# Designing a minibinder against a VOC domain-containing protein

The target is a VOC domain-containing protein, or possibly one domain of it, with this sequence: MSRMLFVNLPVADLPASMAFYAALGFENNPQFTDETAACMVWSEAIYVMLLTHEKWRTFTDRPIPPSHSSEVMLALSHESRDIVDAVNEAAARHGGSADINPRQDLGFMYSRSLADPDGHVWEMMWMDMSAMENS

The site spans several strands and their neighboring loops. The starting design is a 65-residue minibinder: RPNRKYTPEEARAAKADNRRKLPGRLRQVAEAHEQGLLSSALYGLAVKMLHEMYDYNIAYIEENQ

Backbone model:
């Protein structure tokens, strides 16, 4: 069984953030979702908990930073270059921002960075897993 | 992807070629990281995936001799 990561993210508008993460390919788990928190599933090992500000404050007195301030940047691998492009462009259509940092394209590796509506940074990457094949 | 059959000589050459390419790609991602173009998270992910791809290619060649 793989070890798991759950990331709590404070959000200003929970329904809007749920739509944003669904557009990036996360799946909502309704068993762990209510009006104050939504569980967004990336894989069996990677989860995002979107929390209203009121809910966040029940767990910690740590301030919620402004949307232009970042504590973390989170990286995900994707199955294709086209998916990296699609998720970046979906971010721009769903209240976030595409290309918040310069793209990197090494041919065999490609990355673009996006922000969600609250300014949480995701780094999306693809690597050509066929590029090392002999012949 | 078609199943390939490697003679012993072809398998040896294919594994040597794979080993030759890996250091160059590791160097490219390391250089991009040193220049500030890849974050440490992207660098770690890329290095992990390069090593996994190398291991996969070696195993594939060995299974198809």
């Amino acid at each position: 069984m793989s070890r798991m990561l759950f990331v709590n993210l404070p959000v200003a508008d929970l329904p809007a953030s749920m739509a944003f993460y669904a557009a990036l390919g996360f799946e909502n788990n309704p068993q762990f979702t209510d009006e104050t928190a939504a569980c967004m599933v990336w894989s069996e090992a990677i989860y995002v908990m979107l929390l209203t500000h009121e809910k966040w404050r029940t767990f910690t007195d740590r301030p919620i930073p402004p949307s232009h301030s970042s504590e973390v940047m989170l990286a995900l691998s994707h199955e294709s270059r086209d998916i990296v492009d699609a998720v970046n462009e979906a971010a721009a259509r769903h209240g976030g921002s595409a290309d918040i940092n310069p793209r990197q394209d090494l041919g065999f590796m490609y990355s673009r960075s996006l922000a969600d509506p609250d300014g949480h940074v995701w780094e999306m990457m693809w690597m050509d897993m066929s590029a090392m094949e002999n012949s | 992807r078609p199943n390939r059959k490697y003679t012993p000589e072809e398998a040896r050459a294919a594994k040597a070629d794979n080993r030759r390419k890996l250091p160059g790609r590791l160097r490219q991602v390391a250089e991009a990281h040193e220049q500030g173009l890849l974050s440490s998270a992207l660098y770690g992910l890329a290095v992990k995936m390069l090593h996994e791809m190398y291991d996969y290619n070696i195993a594939y060649i060995e299974e198809n001799q």

At the start, the binder's first helix rests against target F108, the loop after it meets target Q104, M109 and E123, and its second helix lies across a surface that includes target S77, M125 and M127. The structures and outcomes described here are computed predictions, plausible but not checked by experiment.

Each variant is made from the best design so far, called the parent, and compared with it. All substitutions are in the binder, and residues numbered above 65 belong to the target.

1. What does E9A do, at a first-helix position with no stable target contact? The variant is about as good a predicted binder as its parent, which stays. Alanine makes no lasting contact either, so this side chain probably matters little to the interface.

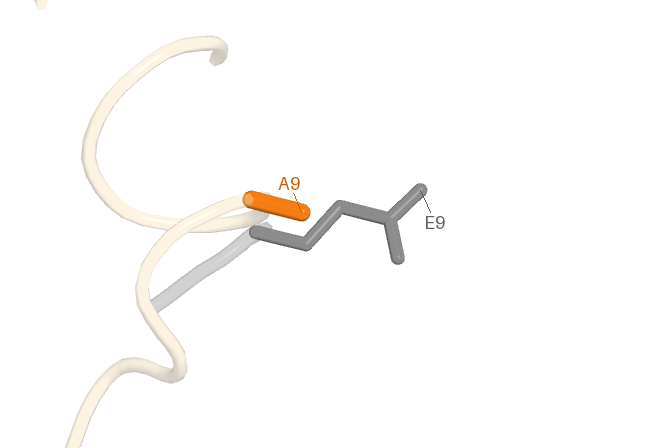
E9A, with the old side chain gray and the new one orange; target residues, blue in close-ups, are too distant to be drawn here. Throughout, dashed lines are the polar contacts of just the one model drawn; some don't hold up in repeat predictions, and the text doesn't count them.

2. How does L45D fare, replacing a second-helix leucine that lies against target S77 and M125? It is a far poorer predicted binder and is dropped. The model cannot place it reliably on the target. A likely reason is that aspartate removes a nonpolar contact and puts a charge where it would have to give up its surrounding water.

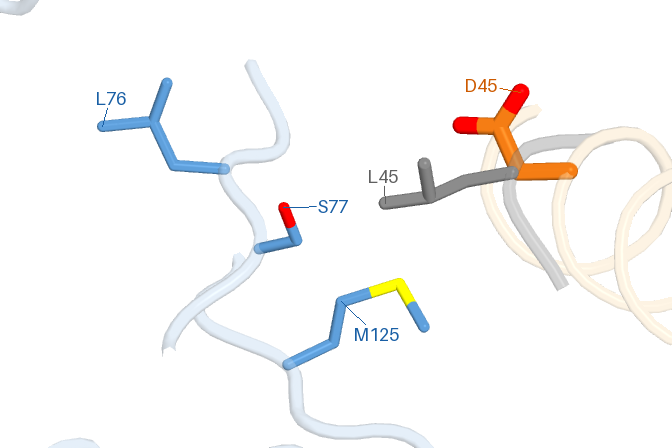
L45D beside target L76, S77 and M125.

3. What follows from Q28N/L50A, when Q28 in the first helix touches target F108, and L50 in the second touches F108 and M127? The result is a poorer predicted binder, so the parent remains. Its position on the target is uncertain. Shortening both side chains may leave F108 less covered, but this variant cannot apportion the loss between them.

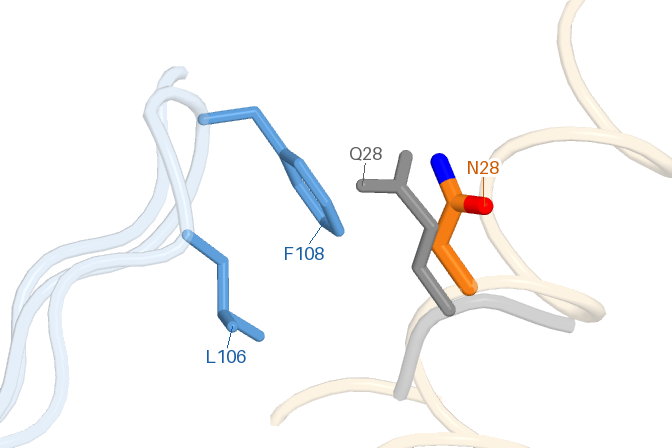
Q28N with target L106 and F108.

4. What happens with A46Q, at a second-helix alanine that sits against target M109? This is a far poorer predicted binder, and it is set aside. No dependable arrangement of the complex emerges. The alanine probably occupies a tight, nonpolar space that suits neither the length of glutamine nor its polar amide.

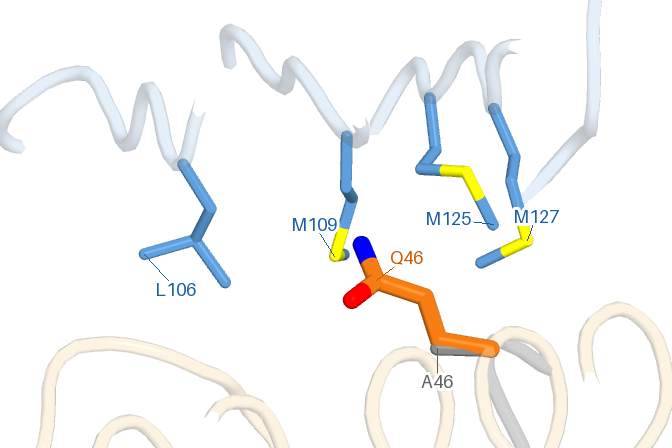
A46Q laid onto the parent's pose, with target L106, M109, M125 and M127.

5. Does R4L/L37M make a difference, changing one loop residue with no regular target contact and another, L37, that touches target Q104? The variant is a comparable predicted binder and is not adopted. L4 stays out of the interface, while M37 still meets Q104, suggesting that methionine does much the same job there as leucine.

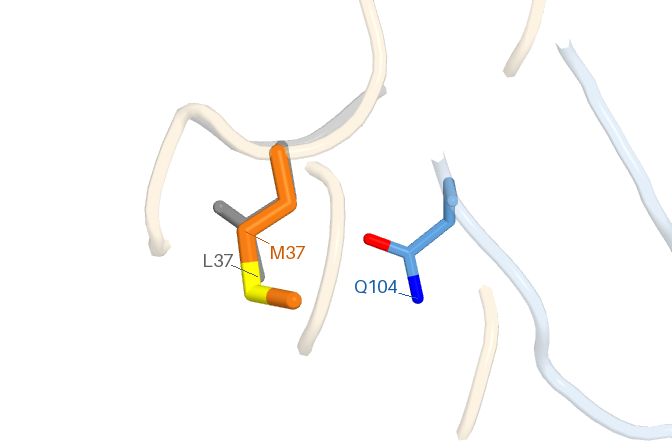
L37M next to target Q104.

6. What comes of A41P/A46P in the second helix, where A41 grazes target A75 and E123 and A46 rests on M109? The pair gives a far poorer predicted binder and is discarded. The model finds no convincing placement for it. Proline lacks the backbone hydrogen used in helical hydrogen bonds, so distortion of this helix is plausible, though neither substitution is tested alone.

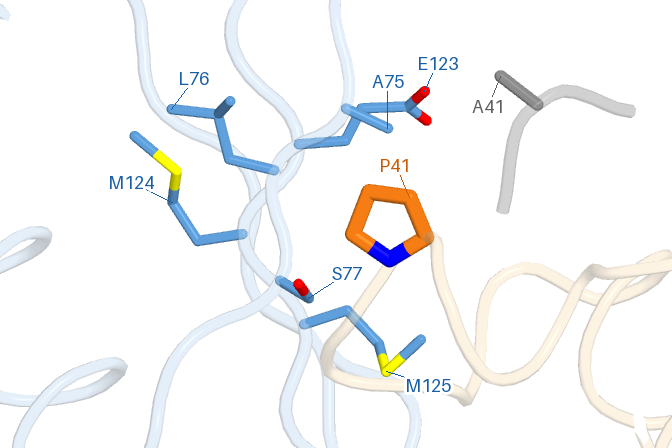
A41P laid onto the parent's pose, with target residues including A75, S77, E123 and M125.

7. What is the effect of P23K, at a first-helix proline with no persistent target contact? The variant is a better predicted binder and becomes the parent. Lysine has no persistent contact either, so the contacts do not explain the gain. Removing a proline may steady the helix that presents other side chains to target F108.

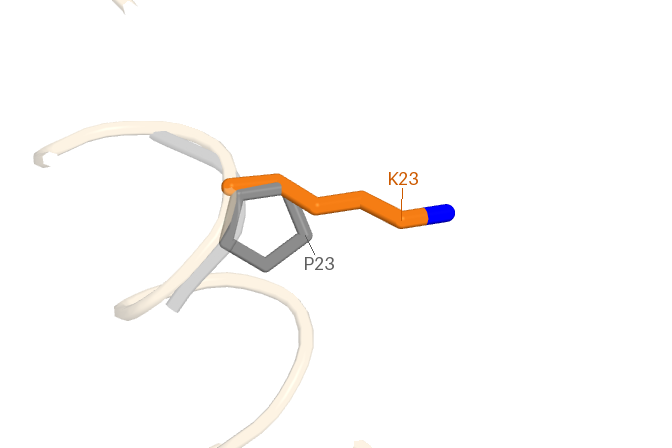
P23K, with no target residue near enough to be drawn.

8. How does Y56R compare, exchanging a second-helix tyrosine that leans on target M132? As a predicted binder it is about level with the parent, which is retained. Arginine lies against target M129 and hydrogen-bonds to its backbone. Meanwhile, binder I61 gains contact with M132 and binder M53 loses it, so the changes may simply offset one another.

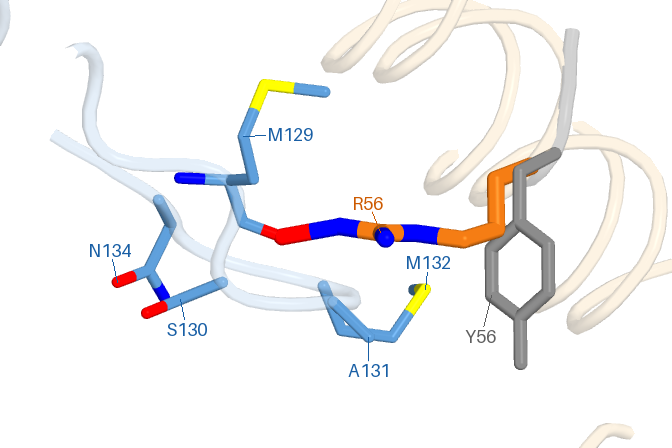
Y56R with target M129, S130, A131, M132 and N134.

9. What does R25M do to a first-helix position where arginine touches target F108? It yields a better predicted binder and is carried forward. Methionine keeps the F108 contact and also reaches target A131 and M132. Binder L22 now meets M132, and binder M53 adds M127 and A131. An uncharged, nonpolar side chain probably helps this target loop settle against both helices.

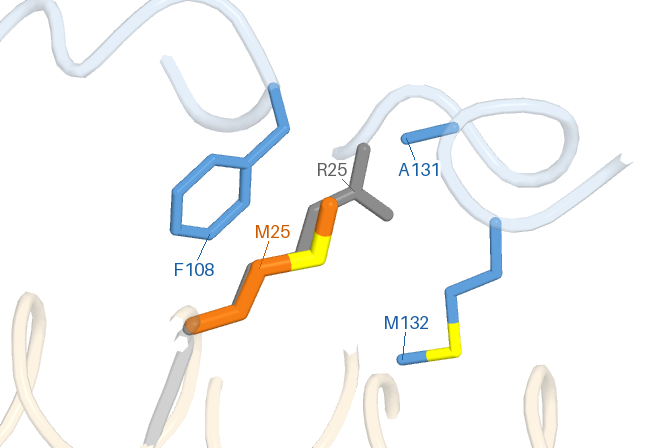
R25M with target F108, A131 and M132.

10. What about L50A alone, at a second-helix leucine now touching target F108, M127 and M132? The variant is a poorer predicted binder, and leucine stays. Alanine only brushes M127 and M132 and no longer reaches F108. It likely leaves a gap among these nonpolar residues, for which a new hydrogen bond from the backbone of binder L37 to target Q104 does not compensate.

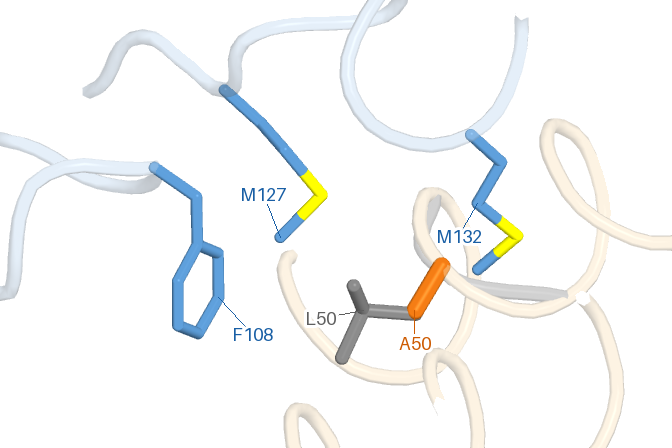
L50A with target F108, M127 and M132.

11. How does M25Q turn out, given that this first-helix methionine contacts target F108, A131 and M132? A poorer predicted binder results, so methionine is kept. Glutamine touches only F108, and binder K21 and L22 lose M132, although hydrogen bonds form elsewhere to target E133 and A131. Since glutamine is close to methionine in size, its polarity is the likely problem.

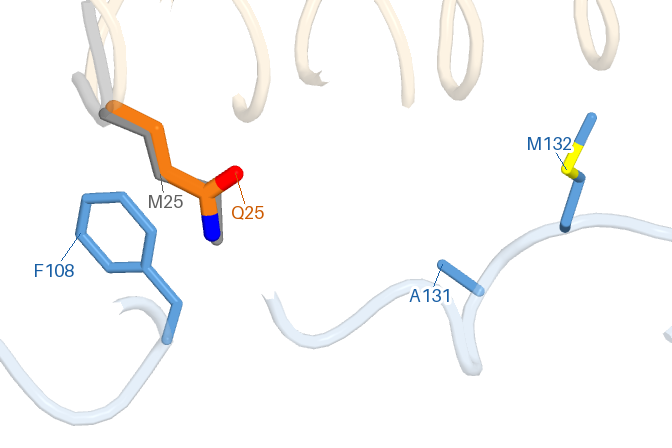
M25Q with target F108, A131 and M132.

12. Does L38M matter, at a loop leucine lying against target Q104 and M109? The variant is a similar predicted binder, and the parent stands. Methionine retains M109, but both it and binder L37 lose their packing against Q104. That packing may therefore contribute fairly little.

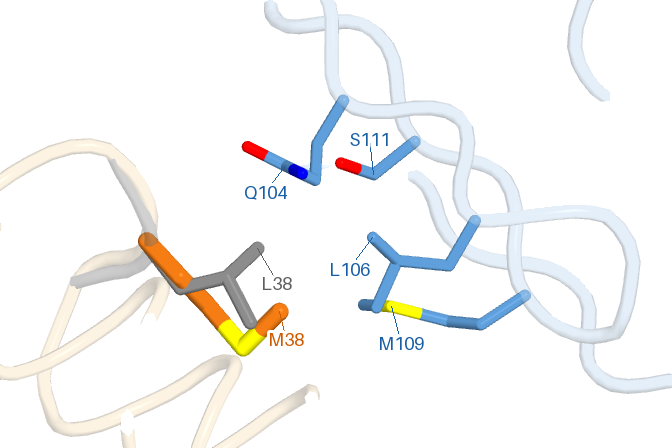
L38M with target Q104, L106, M109 and S111.

13. What results from N18V/L37K, when N18 in the first helix only skims target M132 and L37 in the loop touches Q104? This is a better predicted binder, and both substitutions pass into the parent. Valine nestles against M132, while lysine keeps the Q104 contact. Binder D17 and the backbone of A14 gain hydrogen bonds to target N134. A closer fit to the end of the target chain may explain the gain, but neither substitution can be credited alone.

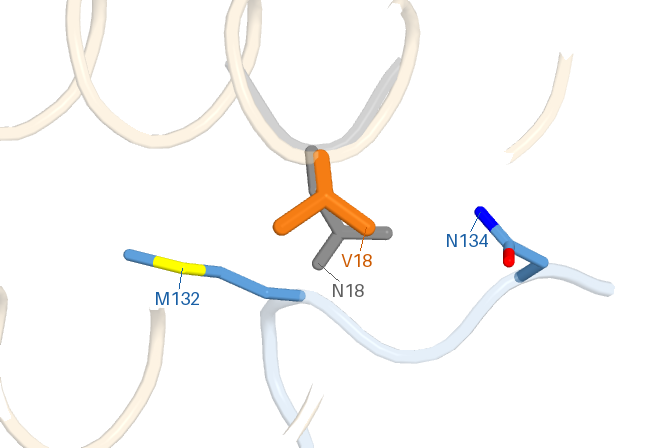
N18V with target M132 and N134.

14. What does M25F bring to the first-helix position that meets target F108, A131 and M132? The variant is neither a clearly better nor a clearly poorer predicted binder, so M25 remains. Phenylalanine touches the same residues, and binder Y54 gains contact with M132. The position seems to accept either a flexible chain or a ring, provided it is nonpolar.

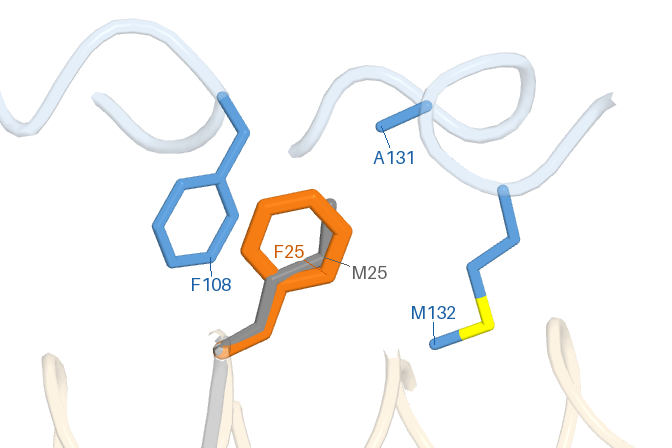
M25F with target F108, A131 and M132.

15. How does Q28Y/A46W perform, changing the first helix where it touches target F108 and the second where it touches M109? It is a far poorer predicted binder and is not kept. Tyrosine stays on F108, and tryptophan reaches target M109, Y110, S111, M125 and M127, while binder V29 shifts from F108 to M109. Despite its wider reach, tryptophan may wedge the surfaces out of their earlier fit. That would agree with A46Q, though Q28Y could also contribute.

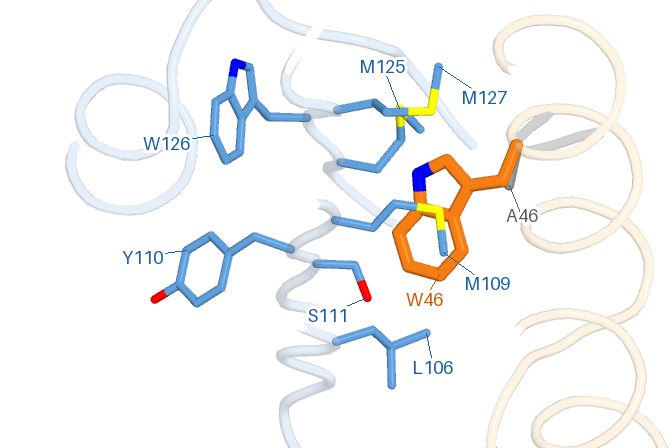
A46W with target residues including M109, Y110, S111, M125 and M127.

16. What happens with M25E/M53I, when these methionines, one on each helix, share target A131 and M132, with M25 also on F108 and M53 on M127 and M129? The combination is a far poorer predicted binder, leaving the parent in place. Isoleucine keeps the same partners, but glutamate holds only F108. Binder V18 loses M132, and the hydrogen bonds from A14 and D17 to target N134 disappear. Charge at position 25 is a plausible cause, in line with arginine and glutamine there, although a cost from M53I cannot be excluded.

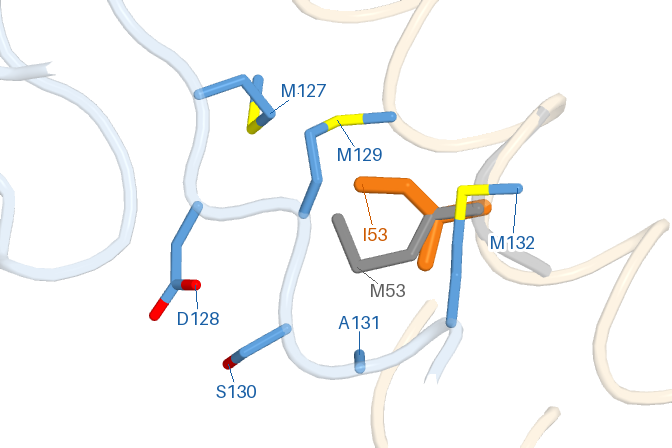
M53I with target residues including M127, M129, A131 and M132.

17. Where does S39K/A46G lead, replacing a loop serine hydrogen-bonded to target E123 and the second-helix alanine on M109? The variant is a far poorer predicted binder and is dropped. Lysine forms a salt bridge with E123 and touches target M73 and N101, while glycine makes only glancing contact with M109, M125 and M127. Binder L38 loses Q104, and L42 loses S111. Glycine may loosen the helix and its packing, or lysine may displace the loop; the two effects are not separated.

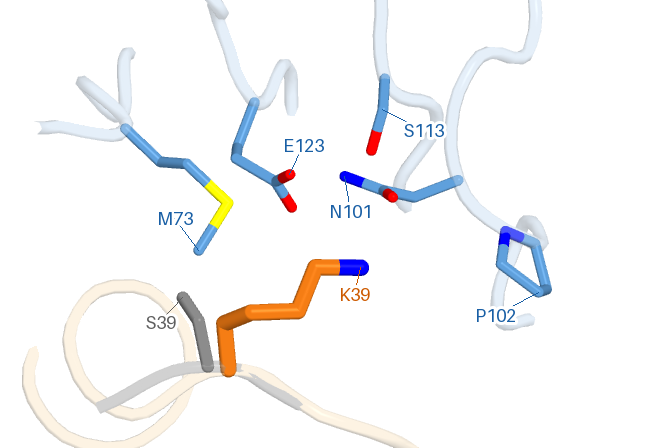
S39K with target M73, N101, P102, S113 and E123.

The best design overall is variant 13, which carries N18V/P23K/R25M/L37K. It is a far better predicted binder than the starting design, and its interface is modelled with confidence. Its sequence is: RPNRKYTPEEARAAKADVRRKLKGMLRQVAEAHEQGKLSSALYGLAVKMLHEMYDYNIAYIEENQ

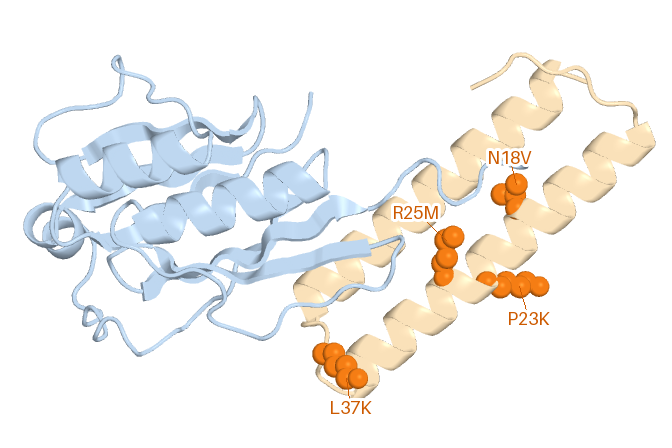
The final complex, with the target pale blue, the binder pale orange and the side chains that differ from the start as orange spheres.

The predictions favor a largely nonpolar binder face against target F108 and the methionines M109, M125, M127, M129 and M132. On the binder's second helix, L42, L45, A46, M49, L50 and M53 carry that face. Single substitutions support leucine at 45 and 50 and a small alanine at 46, while the case for the others rests on their contacts.

On the first helix, position 25 favors a sizeable nonpolar side chain, methionine or phenylalanine, spanning target F108, A131 and M132. Binder Q28 and V29 also cover F108, and V18, K21 and L22 gather around M132. Hydrogen bonds complete the modelled interface, from binder S39 to target E123, from K21 to the backbone of E133, and from A14 and D17 to N134. Loop positions 37 and 38 appear more tolerant of change.

The predictions argue against charged or polar side chains at 25, aspartate at 45, added bulk at 46, a shortened side chain at 50 and proline within either helix. Extra contacts or a new salt bridge do not by themselves make a better predicted binder: this target appears to favor a snug nonpolar fit held in place by intact helices.